A minibinder for the UPF0235 protein KDK44_02920

Our target was the UPF0235 protein KDK44_02920, from a Chlamydiia bacterium. The site combined a largely hydrophobic stretch of beta sheet with the end of a helix bearing two tyrosines.

Here is the target sequence: MLRQQAASKKIFGQKYPSFRSTIVIIQVKVIASARENRVVGFDNEVLKVKCTAIAEKGKANAAVIALLADYYGVSKSAITIVRGATSSFKTVNVATTMSL

And here is the starting binder, 88 residues long: MSEEEEERRFQTYLLLFLLLLRRARKRYPSDKEFRRYVRRVLRDLRRDLGEDVKVEAELIRRDGRPAIRVRIRRANRPYQTYIVALED

The predicted pose of the binder on its target:
């Protein structure tokens, strides 16, 4: 949209490194063994995500990354689980890719 | 455009806005000036997003490092909360 392009042109004139650092942190709760893969939404400041993957440690991670990438309109490489890779409660970083 | 695509565009726009706040810290390194800047851009964001959008931002510390917590609510939707690191 025009305003989004205008906001991008207002940014300091410098390109942001696309792959390097922790920038935006989100708390995520994974509901495993669900009937569908879906981002449910925020509840009590935690983003709830349903996954059909069983509740075995790590099995849901790829699905979570894919769901969050789609939800935020970014590539999967922009999404990193920085804490809780084997837990239903995960801390997720959205990377600084400005090539959206 | 579907409601799903519209929702995705909103989430992408919000993410870009959060990254802009982070970059602005270099221009406004004092907390006082940075808060003033944030208030200004939140006013503009509310105007652009329209009625029934509530946006709050608070300069906080996370693990001893400066960050900004942004909470946003659109009508008929729960609050979304994001923590944006202000330094590496």
């Amino acid at each position: 949209m025009l305003r989004q392009q205008a906001a991008s042109k207002k940014i300091f004139g410098q390109k942001y490194p696309s792959f390097r650092s922790t920038i935006v942190i989100i708390q995520v709760k994974v509901i495993a063994s669900a009937r569908e893969n879906r981002v449910v939404g925020f509840d009590n400041e935690v983003l709830k995500v349903k996954c059909t993957a069983i509740a075995e440690k790590g099995k849901a991670n790829a699905a979570v990354i894919a769901l969050l990438a789609d939800y935020y309109g970014v590539s999967k490489s922009a999404i990193t689980i920085v804490r809780g890779a084997t837990s239903s409660f995960k801390t997720v970083n959205v990377a600084t890719t400005m090539s959206l | 455009m579907s409601e799903e695509e519209e929702e995705r565009r909103f989430q992408t726009y919000l993410l870009l806005f959060l990254l802009l706040l982070r970059r602005a810290r270099k221009r406004y390194p004092s907390d006082k000036e940075f808060r003033r800047y944030v208030r200004r851009v939140l006013r503009d964001l509310r105007r652009d997003l329209g009625e029934d959008v509530k946006v709050e931002a608070e300069l906080i510390r996370r693990d001893g490092r400066p960050a900004i917590r942004v909470r946003i609510r659109r009508a008929n939707r729960p609050y979304q909360t994001y923590i944006v690191a202000l330094e590496d």

Every interface was modelled, and every effect on binding was computed from those models rather than measured. At the start, the binder's third strand paired with the target's sheet, binder Ile83 and Ala85 making backbone hydrogen bonds to target Ile25 and Ile23. The binder's first helix lay across the sheet and reached target Asp70, Tyr71 and Tyr72. Each design was made from, and compared with, the best design so far.

We began with L19F/A85L. Binder Leu19, in the first helix, touched target Ile23, Thr96 and Met98, while binder Ala85 offered only backbone pairing. The design came out ahead in the prediction, and both replacements were kept. The phenylalanine met target Ile23 and Thr96, and the new leucine added packing against target Thr22 and Ile25. Extra hydrophobic burial probably helped, though neither replacement was tested alone.

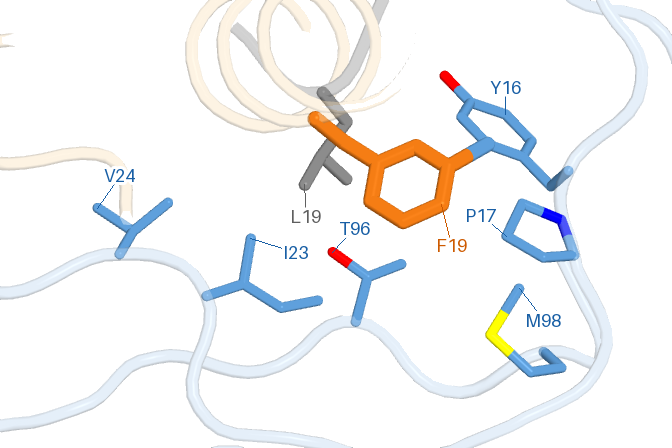
L19F near target Ile23, Thr96 and Met98, with the old side chain gray, the new one orange and target residues blue. Throughout, dashed lines are the polar contacts of just the one model drawn; the text follows the consensus of the predictions, so the two can differ.

In L15A/Q80E, the helix leucine had rested on target Tyr72 and Val94, and the third-strand glutamine on target Phe42. The pair was predicted to destabilize the complex greatly, and no reliable pose emerged. Alanine may have left a cavity, or glutamate may have put a charge against an aromatic ring.

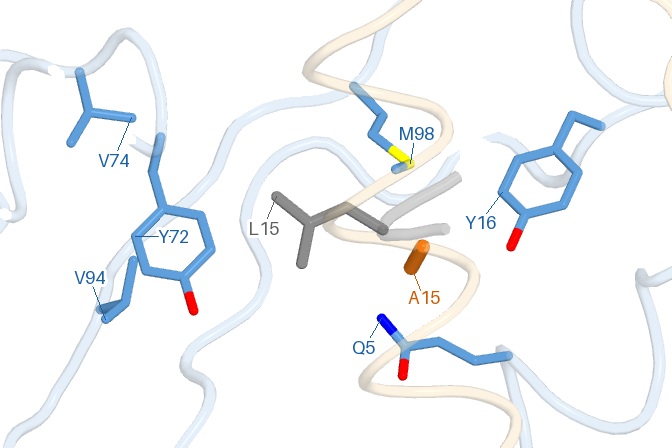
L15A near target Tyr72, Val74 and Val94.

Next came L45M/R71L. Binder Leu45, in the second helix, had no consistent target contact, and binder Arg71, in the second strand, grazed target Glu45. The design was far inferior by the score and could not be placed with confidence. Lost charge attraction was a possible cause, but such sparse contacts explained little.

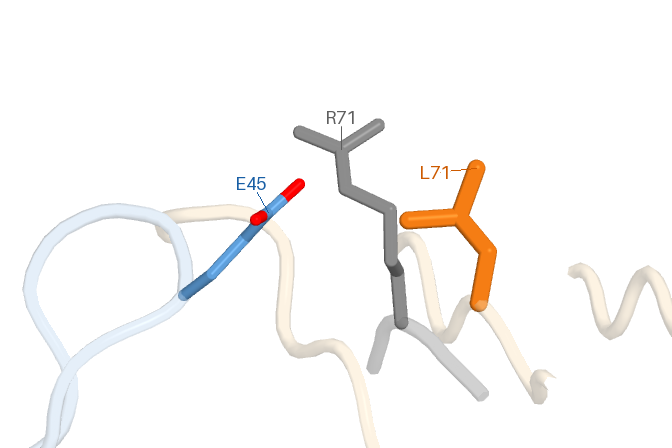
R71L beside target Glu45.

L18F/L20K changed the first helix, where Leu18 touched target Val24 and binder Leu20 had no regular partner. This was computed to be strongly unfavorable, with no dependable pose. Perhaps the ring was too bulky beside the valine.

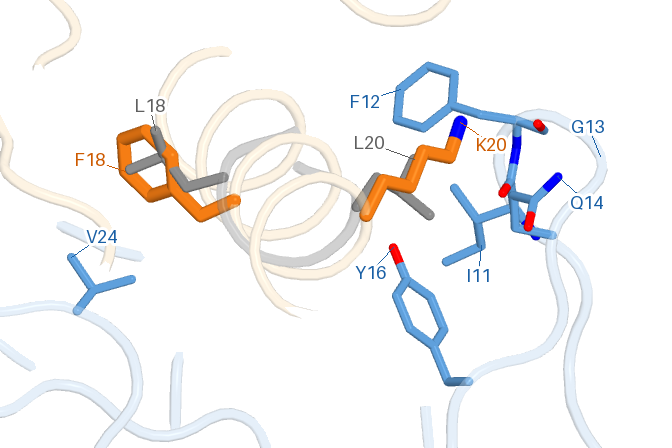
L18F/L20K laid onto the earlier pose, near target Phe12, Tyr16 and Val24.

I83M/V84W altered the pairing strand, whose isoleucine bonded through its backbone to target Ile25 and whose valine brushed target Ile23. It came out far behind in the prediction, and its placement was uncertain. Removing two beta-branched residues, which favor strands, may have loosened the pairing.

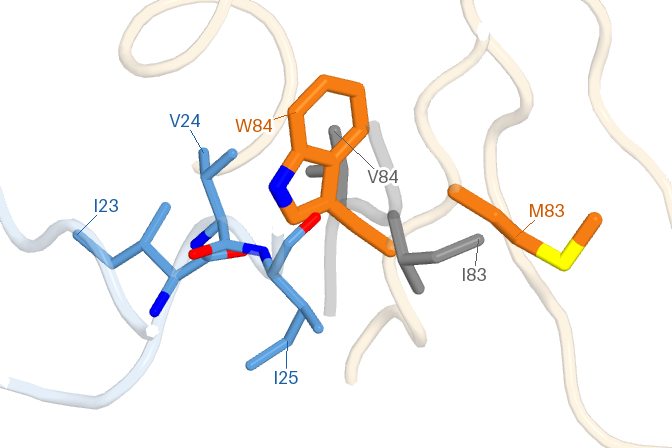
I83M/V84W laid onto the earlier pose, along target Ile23, Val24 and Ile25.

R23E/V84M replaced that same valine and a first-helix arginine with no lasting target contact. It was predicted to be deleterious. The binder shifted, with the glutamate just reaching target Arg20 and the methionine skimming target Thr22 and Ile23. Binder Glu7 gained a hydrogen bond to target Tyr71, but binder Thr12 lost its bond to target Tyr72 and binder Leu15 left target Val94, apparently a poor trade.

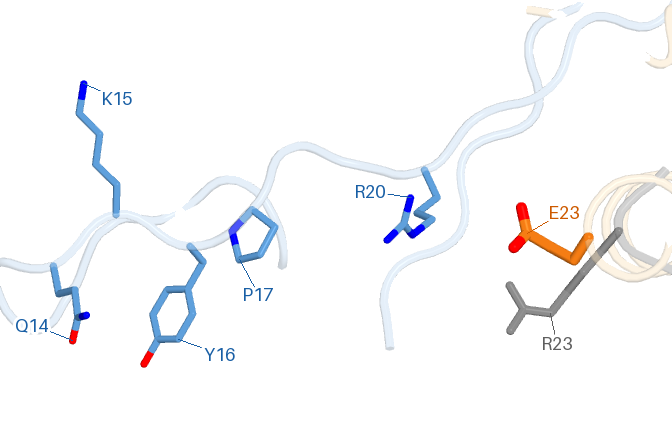
R23E near target Lys15, Tyr16 and Arg20.

R23S/Y82F changed that arginine along with binder Tyr82, a third-strand residue nestled among target Val24, Ile26 and Phe42 and hydrogen-bonded to target Tyr72. The design was far inferior by the score and gave no trustworthy pose. Phenylalanine lacks the bonding hydroxyl, but the serine, a poor helix former, could equally have been responsible.

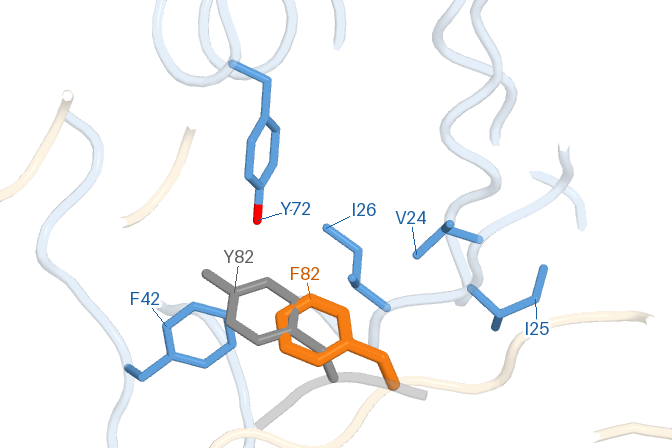
Y82F among target Val24, Ile26, Phe42 and Tyr72.

Of the first-helix residues replaced in L18T/L20I/R27M, only Leu18 had a steady partner, target Val24. The combination was predicted to be highly deleterious, and the pose was unresolved. The beta-branched newcomers may have weakened the helix, with threonine also offering less hydrophobic surface.

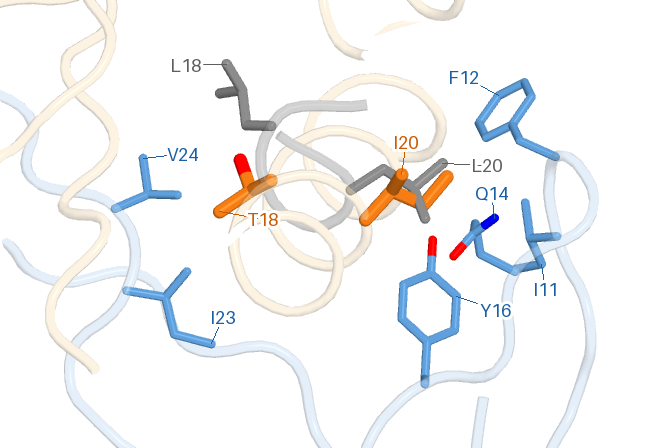
L18T/L20I laid onto the earlier pose, near target Phe12, Ile23 and Val24.

Then came R62Y/Q80S. Binder Arg62, in the first strand, lay on target Ile25 near the similarly charged target Arg83, and binder Gln80 touched target Phe42. The pair was predicted to stabilize the complex and was carried forward. Both packing contacts remained, and the tyrosine hydrogen-bonded to target Gln27. Relief of charge repulsion was a plausible reason, though the smaller serine may have contributed.

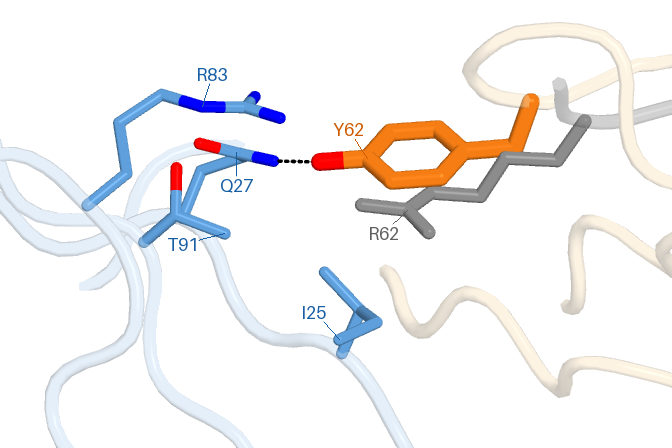
R62Y near target Ile25, Gln27 and Arg83.

In R8F/R27H/V84I, binder Arg8, in the first helix, had made a salt bridge and a backbone hydrogen bond with target Asp70 and touched target Gly73. The other two residues had little or no contact. The design came out far behind in the prediction. Phenylalanine kept only the glycine contact, and binder Thr12 lost its hydrogen bond, suggesting that polar anchoring mattered here.

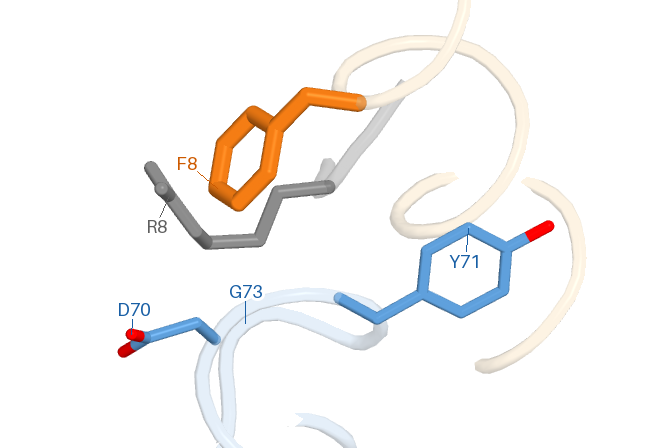
R8F near target Asp70, Tyr71 and Gly73.

R23Y/P78L involved two glancing contacts, binder Arg23 with target Gln14 and a binder loop proline with target Phe42. It was computed to be very unfavorable. The tyrosine grazed target Phe19 and the leucine met target Glu45. The cost may have been indirect, since binder Thr12 again lost its bond and binder Phe19 lost contact with target Ala95.

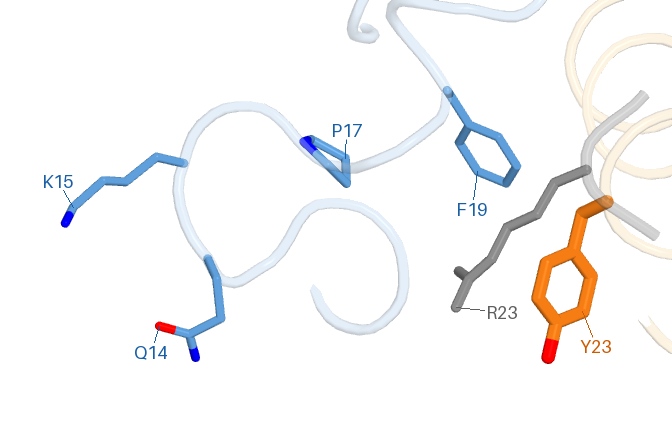
R23Y near target Gln14, Pro17 and Phe19.

T12R/T81V replaced the helix threonine bonded to the backbone of target Tyr72 and a third-strand threonine resting on target Glu45. It was superior by the score and became the best design so far. The arginine bonded to the backbones of target Asp70 and Tyr71, and the valine kept its neighbor. Arginine suits the exposed carbonyls at a helix end, which perhaps outweighed the hydrogen bonds lost by binder Arg8 and Gln11.

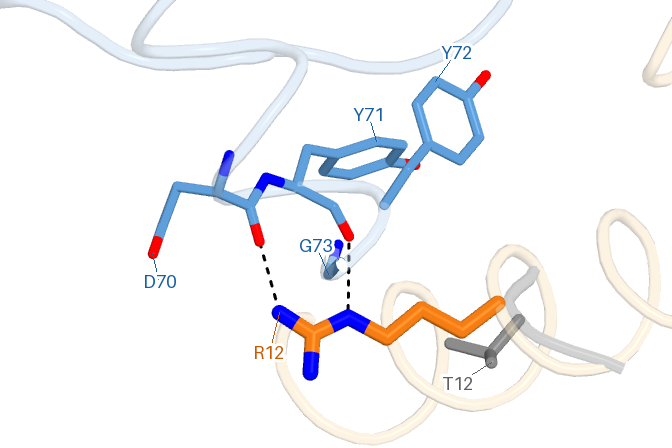
T12R near target Asp70, Tyr71 and Tyr72, with the old binder laid onto the new pose.

In F19L/R22G, the helix phenylalanine had covered target Thr22, Val24, Val94 and Thr96, and the arginine had bonded to the backbone of target Ser21. The pair was predicted to be neutral and was not adopted. In a shifted pose, glycine lost that bond, while leucine made a backbone hydrogen bond to target Thr22 and reached target Met98. Gains and losses presumably balanced.

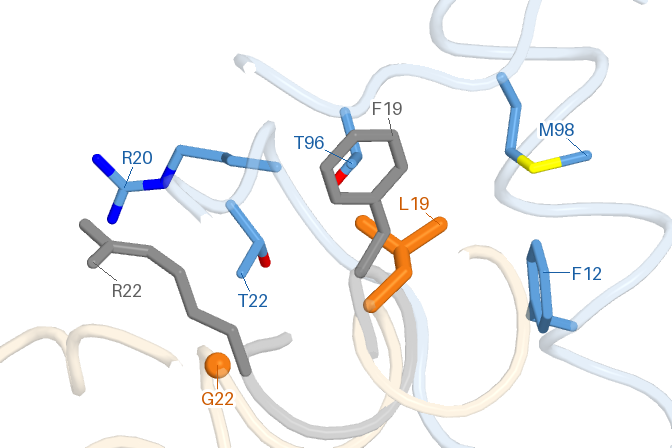
F19L/R22G near target Thr22, Thr96 and Met98, with the old binder laid onto the new pose.

R23M/S80R replaced an arginine without a steady partner and the serine on target Phe42. It was predicted to destabilize the complex severely. The methionine met target Phe19 and the new arginine stayed on target Phe42, but the binder moved. Its Arg12 lost the bonds to the target's helix end, a likely source of the penalty.

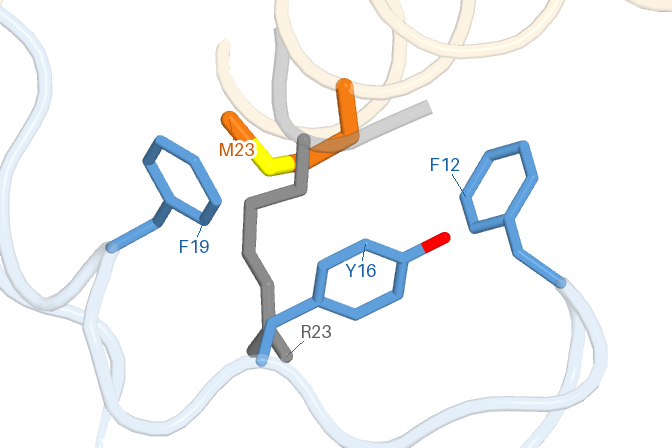
R23M near target Phe12, Tyr16 and Phe19, with the old binder laid onto the new pose.

R12I/L20R/R22G lay wholly in the first helix. Binder Arg12 had bonded to target Asp70 and Tyr71, binder Arg22 had bonded to target Ser21, and binder Leu20 had no consistent contact. The design was computed to be favorable, and all three replacements were kept. Isoleucine settled against target Tyr72, while the other two made little or no contact. Binder Arg8 now bonded to the backbones of target Asp70 and Tyr71, so one arginine there may have sufficed.

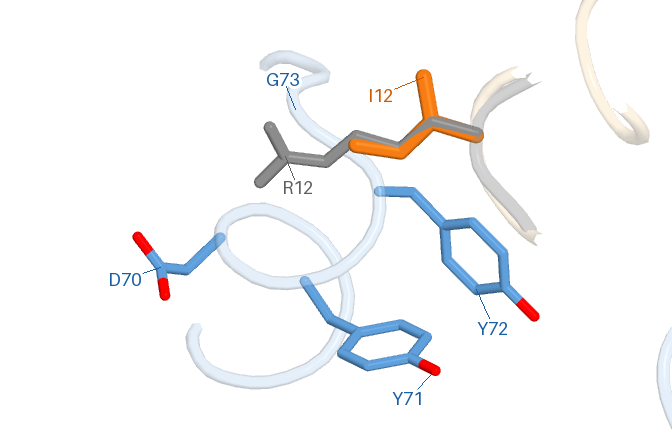
R12I near target Asp70, Tyr71 and Tyr72.

R8T/I83G replaced that arginine and the strand isoleucine that both paired with and leaned on target Ile25. It was far inferior by the score. Threonine touched target Tyr71 without the hydrogen bonds, and glycine kept only the backbone pairing. Either loss, or a floppier strand, could have been the cause.

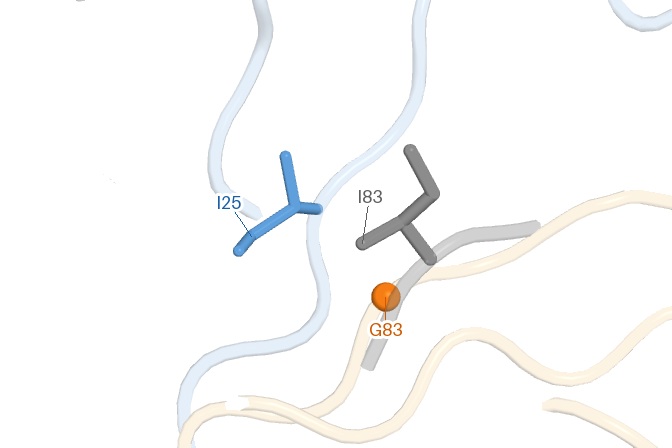
I83G beside target Ile25.

In S80A/E87G, the serine had touched target Phe42, and the loop glutamate had skimmed target Arg20, Ser21 and Thr22. The design came out about level in the prediction and was not retained. Alanine kept its contact and glycine had none. Binder Pro78 gained backbone pairing with target Asn44 while binder Tyr82 parted from target Tyr72, perhaps an even exchange.

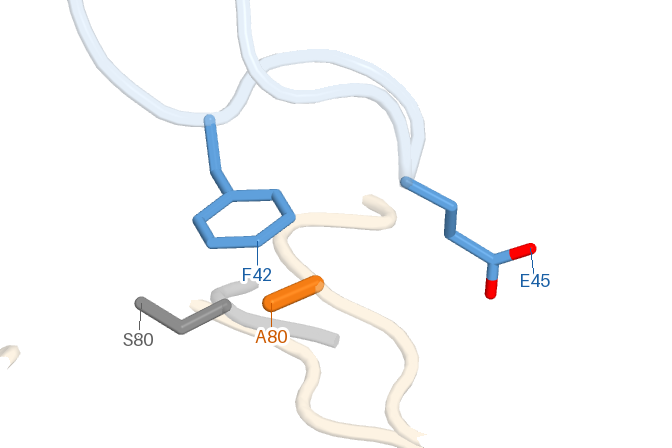
S80A near target Phe42 and Glu45.

The best design overall therefore carried T12I/L19F/L20R/R22G/R62Y/Q80S/T81V/A85L. It came out far ahead of the start in the prediction, with a confidently modelled interface.

Here is its sequence: MSEEEEERRFQIYLLLFLFRLGRARKRYPSDKEFRRYVRRVLRDLRRDLGEDVKVEAELIRYDGRPAIRVRIRRANRPYSVYIVLLED

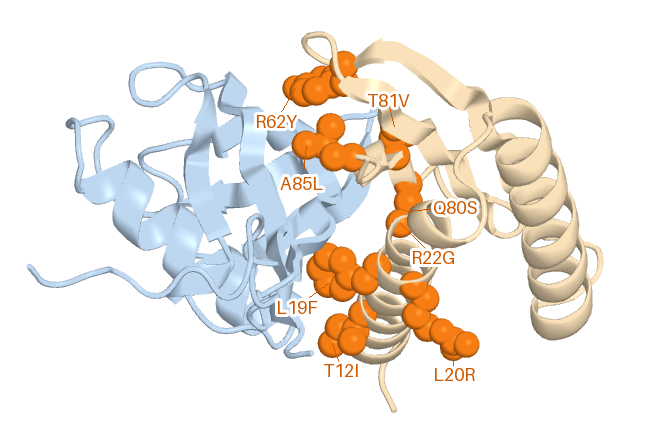
The final complex, with the target pale blue, the binder pale orange and side chains that differ from the start as orange spheres.

So what did this target want? Because replacements always came together, the lessons for single positions remain inferences. The predictions favored a binder strand paired with target Ile23 and Ile25, with hydrophobic side chains at binder positions 83 and 85, tyrosine at 82 and a small residue at 80. On the binder helix, they favored arginine at 8 for the target's helix end, isoleucine at 12, leucines at 15 and 18, and phenylalanine or leucine at 19. Near target Arg83, they favored tyrosine over arginine at binder position 62.

They went against designs that shrank binder Leu15 or Ile83, put a charge at binder position 80, or removed binder Arg8 or Arg71. Every design replacing binder Arg23 or Val84 also fell behind, although their sparse contacts did not explain why.